Tuning a nanobody against an F5/8 type C domain

The target was an F5/8 type C domain-containing protein from Heterotrichida, and the sequence used may be just one domain of it. The binding site spanned several loops and neighboring strands. All structures and binding effects described here were computed, not measured.

Target sequence: MAKVLMSTSYDPNFPPENVLTNNTKEFWMSTGLFPQEILLSLSSPSTPRNLRLACSNVRHVVIEGCEGNHLGNFTKVGETEIGSNGGDIQKETVDLNVSRPVNFLKIVFLSGWDEFISVHLVKVD

Starting nanobody: EVQLVESGGGLVQAGESLRLSCAASGSDEEFDEMGWYRQPPGKQREGVAAILSNGRLYYAESVKGRFAISKANAKNTVYLQMNSLRPEDTAVYYCKVLLDLEYYWGQGTQVTVSS

Predicted structure:
């Protein structure tokens, strides 16, 4: 099972938990400045093929991976630009180019279609 | 099925106030998010304010200090108090709710602010 280790809009009273599950009651919303980041720890080293997002107002997304048991150098493993949906839910699959097993993934939200974005589900396959 | 009914729009003069209401039905569960979007003439729909189930509030920069979002716990009803209205606030205002990874939208209510 993956875990969220850190986000740039972290609030201990409202932590970004369970975006990696089907728990729709726990989601993350940004405070409006870009870039925004979510750092994930994978339960075991893997070479995921894609990352699925359910989100809103997100535009440019870069996915980075990091090998090893400790945080180190992140390299880009995927990228997409998601079309505007007028504030409605965006359901996207980002293909990943991961050649060696990674223990960490970072989701970097570089831009959005509105001042604030939300992330409701992240699924790593 | 979730249904949303907005009310409270109308024609007002600059500097006046309006209060929008949105009654949500079709679910006994608390919505994950309730909020307001608006579509000004000739522009894309833009977010105005949101209230999350955990109590956090969000506002667009252009409305901070003038608009207030609130929720009636017993009715699945969300309100938007709009004070110090300006002609640029003229738009169709849409209620939006989130449940189970799906957004539901109202039909919209027109707010027109004359100078």

On the target, the site included exposed hydrophobic residues (Phe14, Phe27, Met29, Ile89) among charged ones (Asp11, Lys25, Asp88, Lys91). The nanobody met it with all three CDR loops and part of its framework. Numbering is sequential along each chain and follows no antibody scheme. Each mutant carried one change to the nanobody and was compared with the incumbent, the best design up to that point.

The first mutant, Leu52Lys in CDR2, was far inferior by the score. Leucine had rested against the target's Phe27, whereas the lysine version could not be placed reliably. A charged amine was probably a poor substitute for compact hydrocarbon beside that ring.

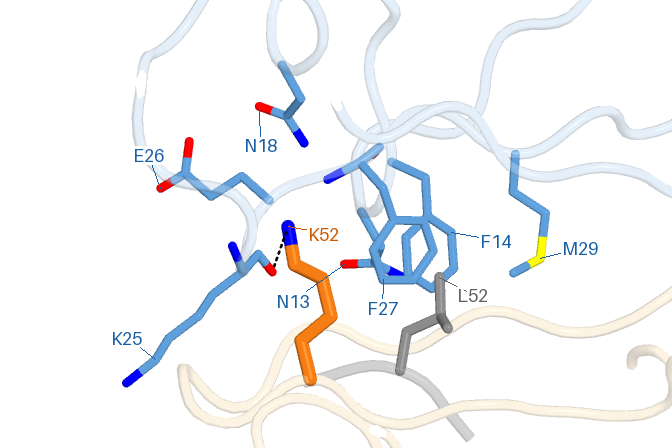
Leu52Lys near the target's Phe14, Phe27 and Met29, with the old side chain gray, the new one orange and target residues blue. Dashes in these pictures mark polar contacts in a single prediction; the text follows the consensus of the predictions, so the two can differ.

Arg56Thr, also in CDR2, underperformed heavily in silico. Arginine had lain against the target's Phe14, and without it no dependable complex emerged. Threonine may simply have been too short to reach.

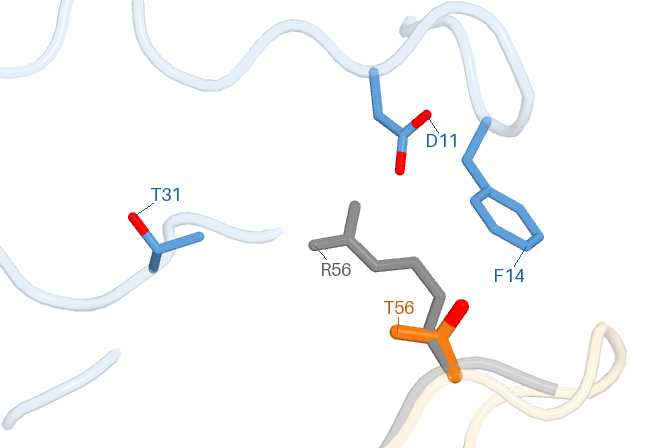
Arg56Thr laid onto the incumbent's pose, with the target's Asp11, Phe14 and Thr31.

In CDR1, Asp32Asn proved greatly inferior by the score. Aspartate had formed a salt bridge with the target's Lys25, and the mutant had no settled binding mode. Asparagine is nearly the same shape but neutral, which pointed to the charge as the important feature.

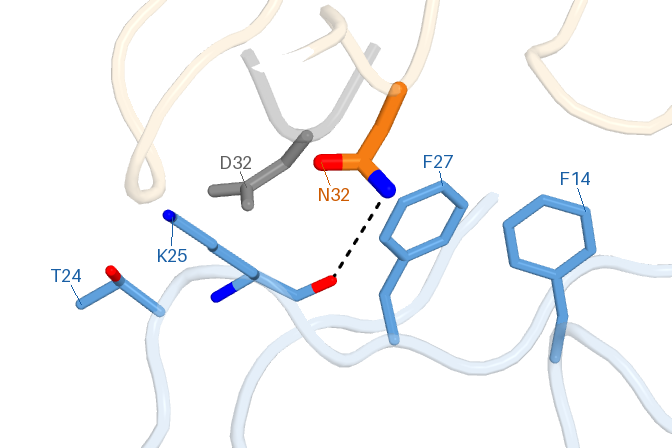
Asp32Asn beside the target's Thr24, Lys25 and Phe27.

Next door, Glu33Lys underperformed by a wide margin in silico. Glutamate had touched the target's Phe27, while the mutant's placement was uncertain. Lysine also offers a ring a long aliphatic stem, so that contact alone did not explain the loss.

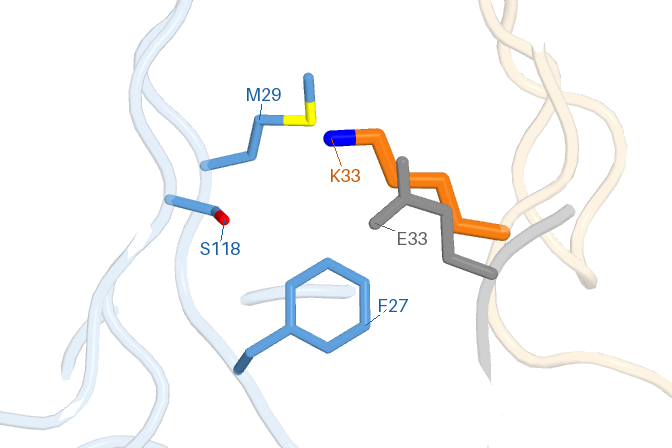
Glu33Lys with the target's Phe27, Met29 and Ser118.

Asn54Tyr in CDR2 was inferior by the score. Asparagine had sat against the target's Phe14. Tyrosine could in principle stack with that ring, but the model found no convincing arrangement, perhaps because the position suited a smaller polar group.

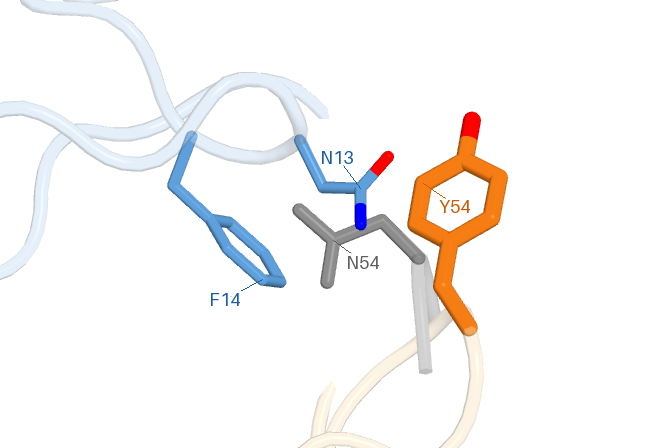
Asn54Tyr near the target's Asn13 and Phe14.

With Glu33Asn, the nanobody underperformed severely in silico. This shorter, neutral side chain left no trustworthy complex in which to look for the old contact with the target's Phe27. Avoiding a positive charge was evidently not enough at this position.

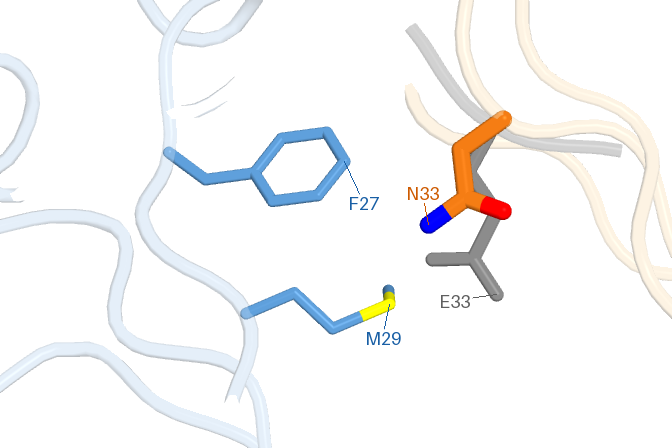
Asp-sized asparagine replacing glutamate in Glu33Asn, beside the target's Phe27 and Met29.

Asp32Glu was about level with the incumbent by the score and was not kept. The longer acid preserved the salt bridge to the target's Lys25 and also reached Thr24. Elsewhere, the binder's Arg56 left Phe14, and its Tyr58 lost a hydrogen bond to the Met29 backbone. Charge seemed to matter more than exact length at position 32.

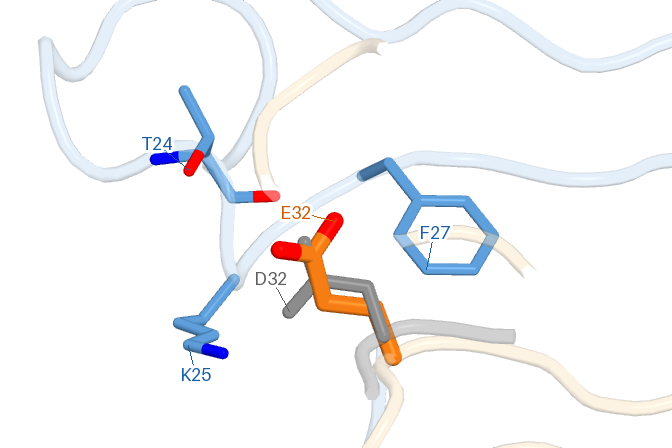
Asp32Glu with the target's Thr24, Lys25 and Phe27.

Leu52Phe strongly underperformed in silico. Leucine's contact with the target's Phe27 gave way to a complex too uncertain to interpret. Since both lysine and phenylalanine had fared poorly, the position probably required leucine's size and shape as well as its hydrophobicity.

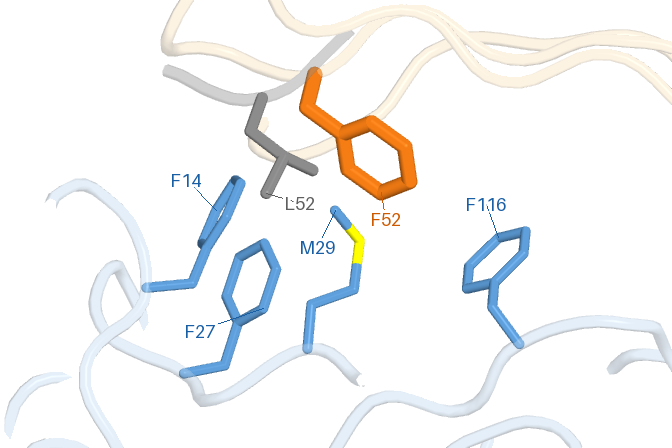
Leu52Phe among the target's Phe14, Phe27, Met29 and Phe116.

By the score, Asp32Tyr was much inferior. It replaced the acid paired with the target's Lys25 by a large neutral ring, and no reliable docking resulted. Of the residues tried here, only those with a carboxylate had held their ground.

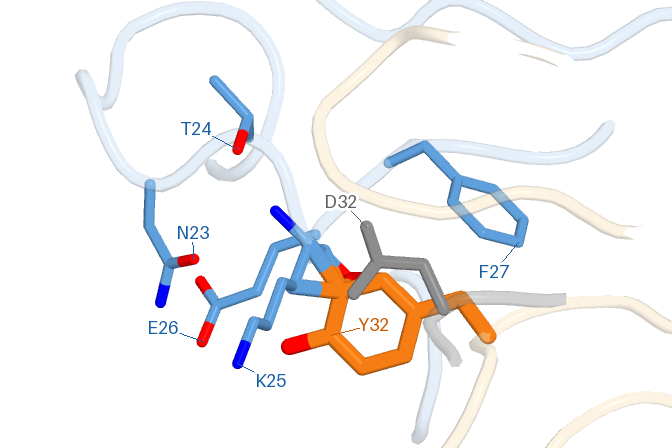
Asp32Tyr near the target's Thr24, Lys25, Glu26 and Phe27.

In CDR3, Asp100Tyr fell far behind the incumbent in silico. Aspartate had only grazed the target's Thr24, so lost contacts could hardly account for the mutant's lack of a well-defined complex. Added bulk, lost charge or an altered loop shape might have been responsible.

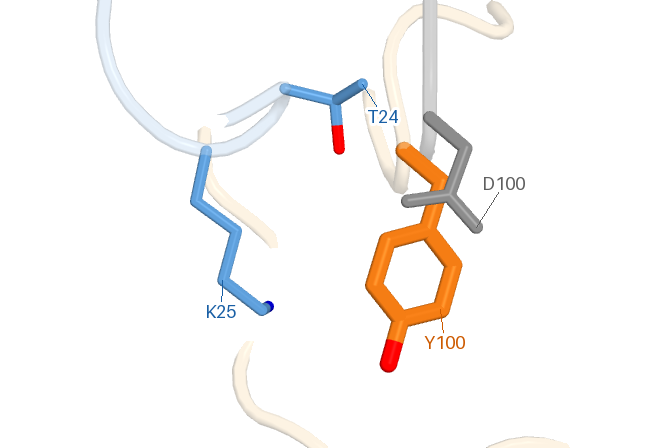
Asp100Tyr beside the target's Thr24 and Lys25.

Asn54Ser roughly matched the incumbent in silico and did not replace it. Serine kept the contact with the target's Phe14 and added Asn13. The binder's Leu52 also reached Phe14, while its Tyr58 lost the hydrogen bond to the Met29 backbone. A small polar residue apparently sufficed.

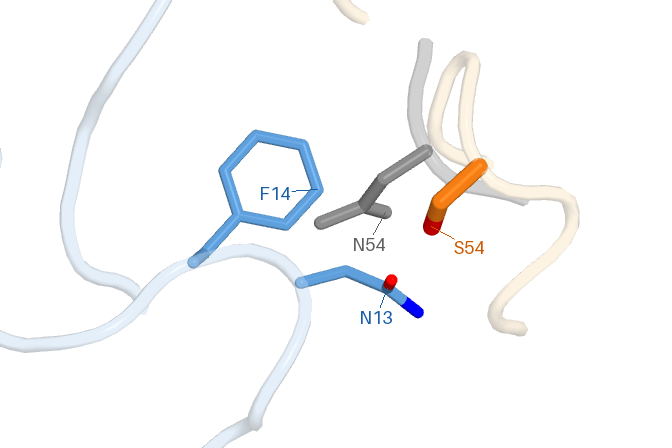
Asn54Ser with the target's Asn13 and Phe14.

Tyr103Phe in CDR3 was superior by the score and became the incumbent. Tyrosine had lain against the target's Ser56, Asp88 and Ile89 and hydrogen-bonded to His120. Phenylalanine gave up that bond, kept the other contacts and added Gly87. Elsewhere, the binder's Arg56 gained a hydrogen bond to the target's Ser9 backbone, while its Tyr37 lost one to Asn57 and its Glu102 lost a salt bridge to Lys91. A slightly smaller, nonpolar side chain may have fitted better, since a buried hydroxyl does not always repay the cost of shedding water.

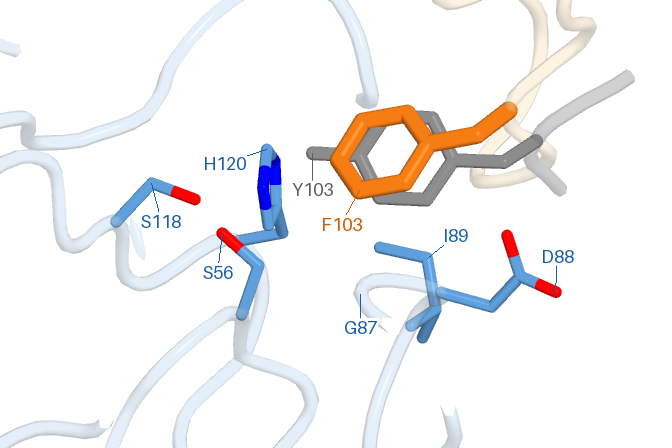
Tyr103Phe among the target's Ser56, Gly87, Asp88, Ile89 and His120.

On this new background, Glu33Met underperformed markedly in silico. Glutamate now only brushed the target's Phe27 and Met29, yet the mutant could not be positioned with confidence. Positive, polar and hydrophobic replacements had all done poorly, suggesting a role for the acid that the contacts did not reveal.

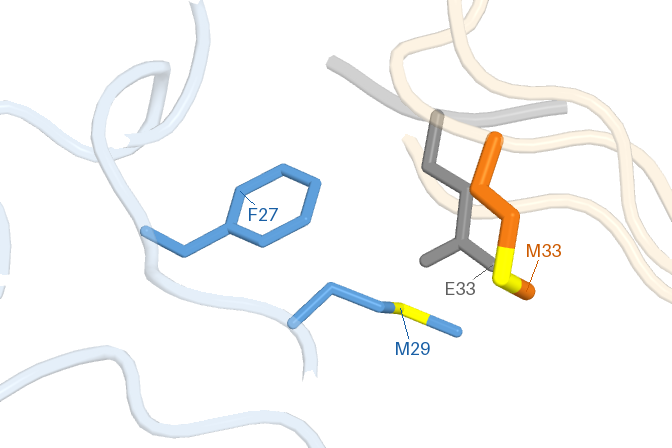
Glu33Met near the target's Phe27 and Met29.

Arg56Thr, repeated with Phe103 present, was again far inferior by the score. In this incumbent, arginine touched the target's Phe14, bonded to the Ser9 backbone and formed a salt bridge with Asp11. The mutant's placement was once more unresolved, plausibly because threonine had neither the reach nor the charge.

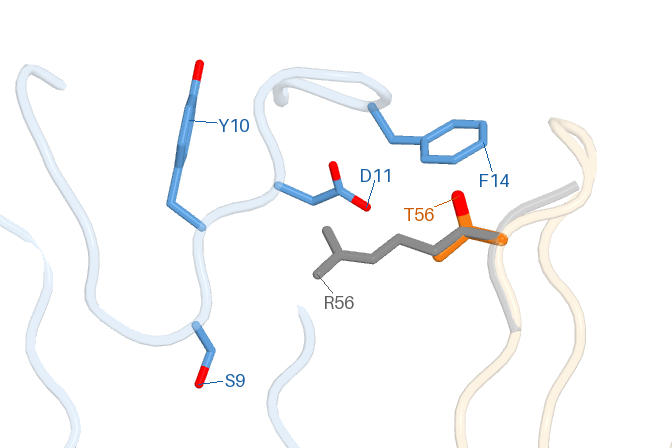
Arg56Thr laid onto the incumbent's pose, with the target's Ser9, Tyr10, Asp11 and Phe14.

The Asn54Val mutant underperformed sharply in silico. Asparagine had touched the target's Phe14, but valine gave no credible complex despite its modest size. Taken with the serine and tyrosine results, this suggested a need for a small polar residue, possibly because valine's branching strained the loop.

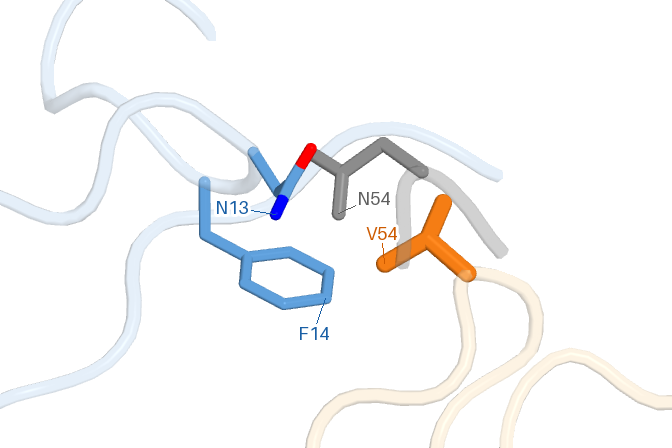
Asn54Val beside the target's Asn13 and Phe14.

Phe103Trp was inferior by the score, and by a large margin. Phenylalanine had fitted against the target's Ser56, Gly87, Asp88 and Ile89, whereas tryptophan yielded no clear binding mode. The larger indole was probably more than the space could hold.

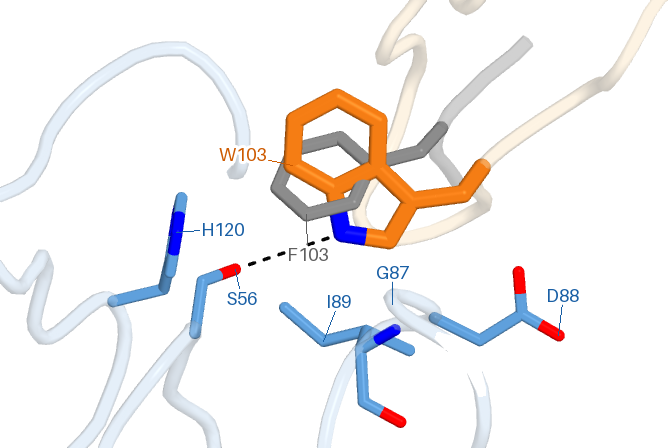
Phe103Trp among the target's Ser56, Gly87, Asp88, Ile89 and His120.

Phe103Ile outperformed the incumbent in silico and took its place. Isoleucine kept the contacts with the target's Asp88 and Ile89 but released Ser56 and Gly87. The binder's Tyr37 regained its hydrogen bond to Asn57, its Leu52 reached Met29 and its Leu98 reached Ile89, although Arg56 lost the bond to Ser9. A compact hydrophobe may have let the surrounding interface settle closer, consistent with the order of isoleucine, phenylalanine, tyrosine and tryptophan here.

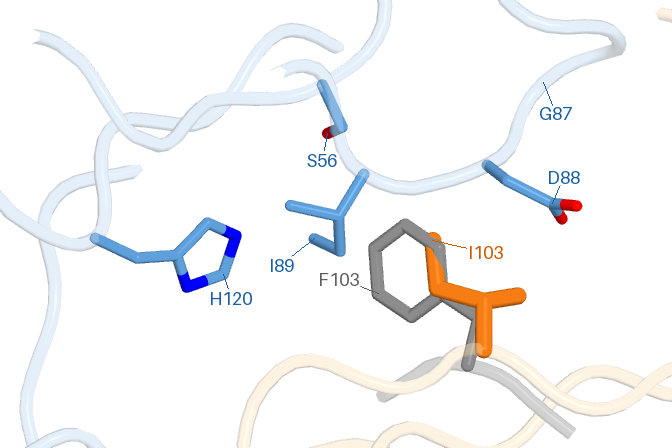
Phe103Ile with the target's Ser56, Gly87, Asp88, Ile89 and His120.

Tyr58Asn in CDR2 was substantially inferior by the score. Tyrosine had covered the target's Met29 and Thr31 and hydrogen-bonded to the Met29 backbone, while the mutant had no dependable fit. Asparagine can also donate a hydrogen bond, but it likely lacked the ring's reach and surface.

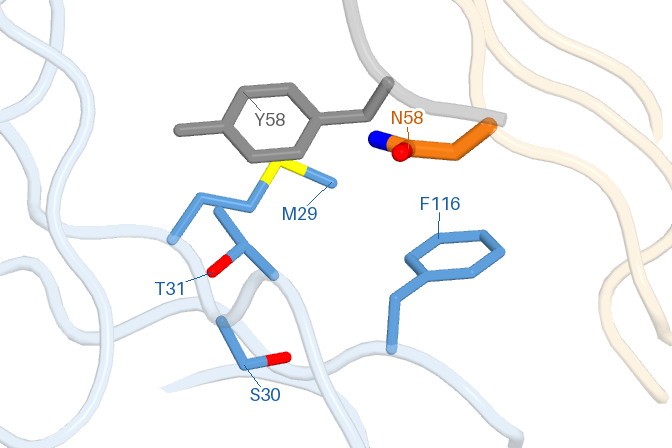
Tyr58Asn near the target's Met29, Ser30, Thr31 and Phe116.

The best design overall differed from the start only by Tyr103Ile, reached by way of phenylalanine. It was far superior to the start by the score, though its predicted interface was only moderately confident.

Final nanobody: EVQLVESGGGLVQAGESLRLSCAASGSDEEFDEMGWYRQPPGKQREGVAAILSNGRLYYAESVKGRFAISKANAKNTVYLQMNSLRPEDTAVYYCKVLLDLEIYWGQGTQVTVSS

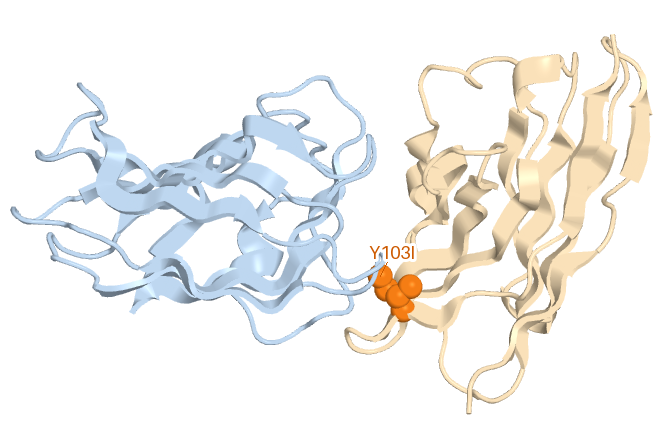
The final complex, with the target pale blue, the binder pale orange and the changed side chain, Ile103, as orange spheres.

For this target, the predictions favored a compact hydrophobe at binder position 103, against the target's Asp88 and Ile89, and an acid at 32 to pair with Lys25. In CDR2 they favored leucine at 52 against Phe27 and Met29, a small polar residue at 54 beside Phe14, arginine at 56 reaching Asp11 and Phe14, and tyrosine at 58 over Met29 and Thr31. The binder's Glu33 and Asp100 were best retained, for reasons their contacts left unclear.

The modelled interface also drew on binder positions that were never varied. Glu29 and Glu30 engaged the target's Lys25, Leu98 and Leu101 supplied hydrophobic contacts, and the framework's Tyr37, Arg45, Gly47, Glu61 and Trp105 made hydrogen bonds. The predictions disfavored removing the acids at 32, 33 and 100, shortening 56 or 58, putting lysine at 52 or valine at 54, and introducing bulkier rings at 52, 54 or 103.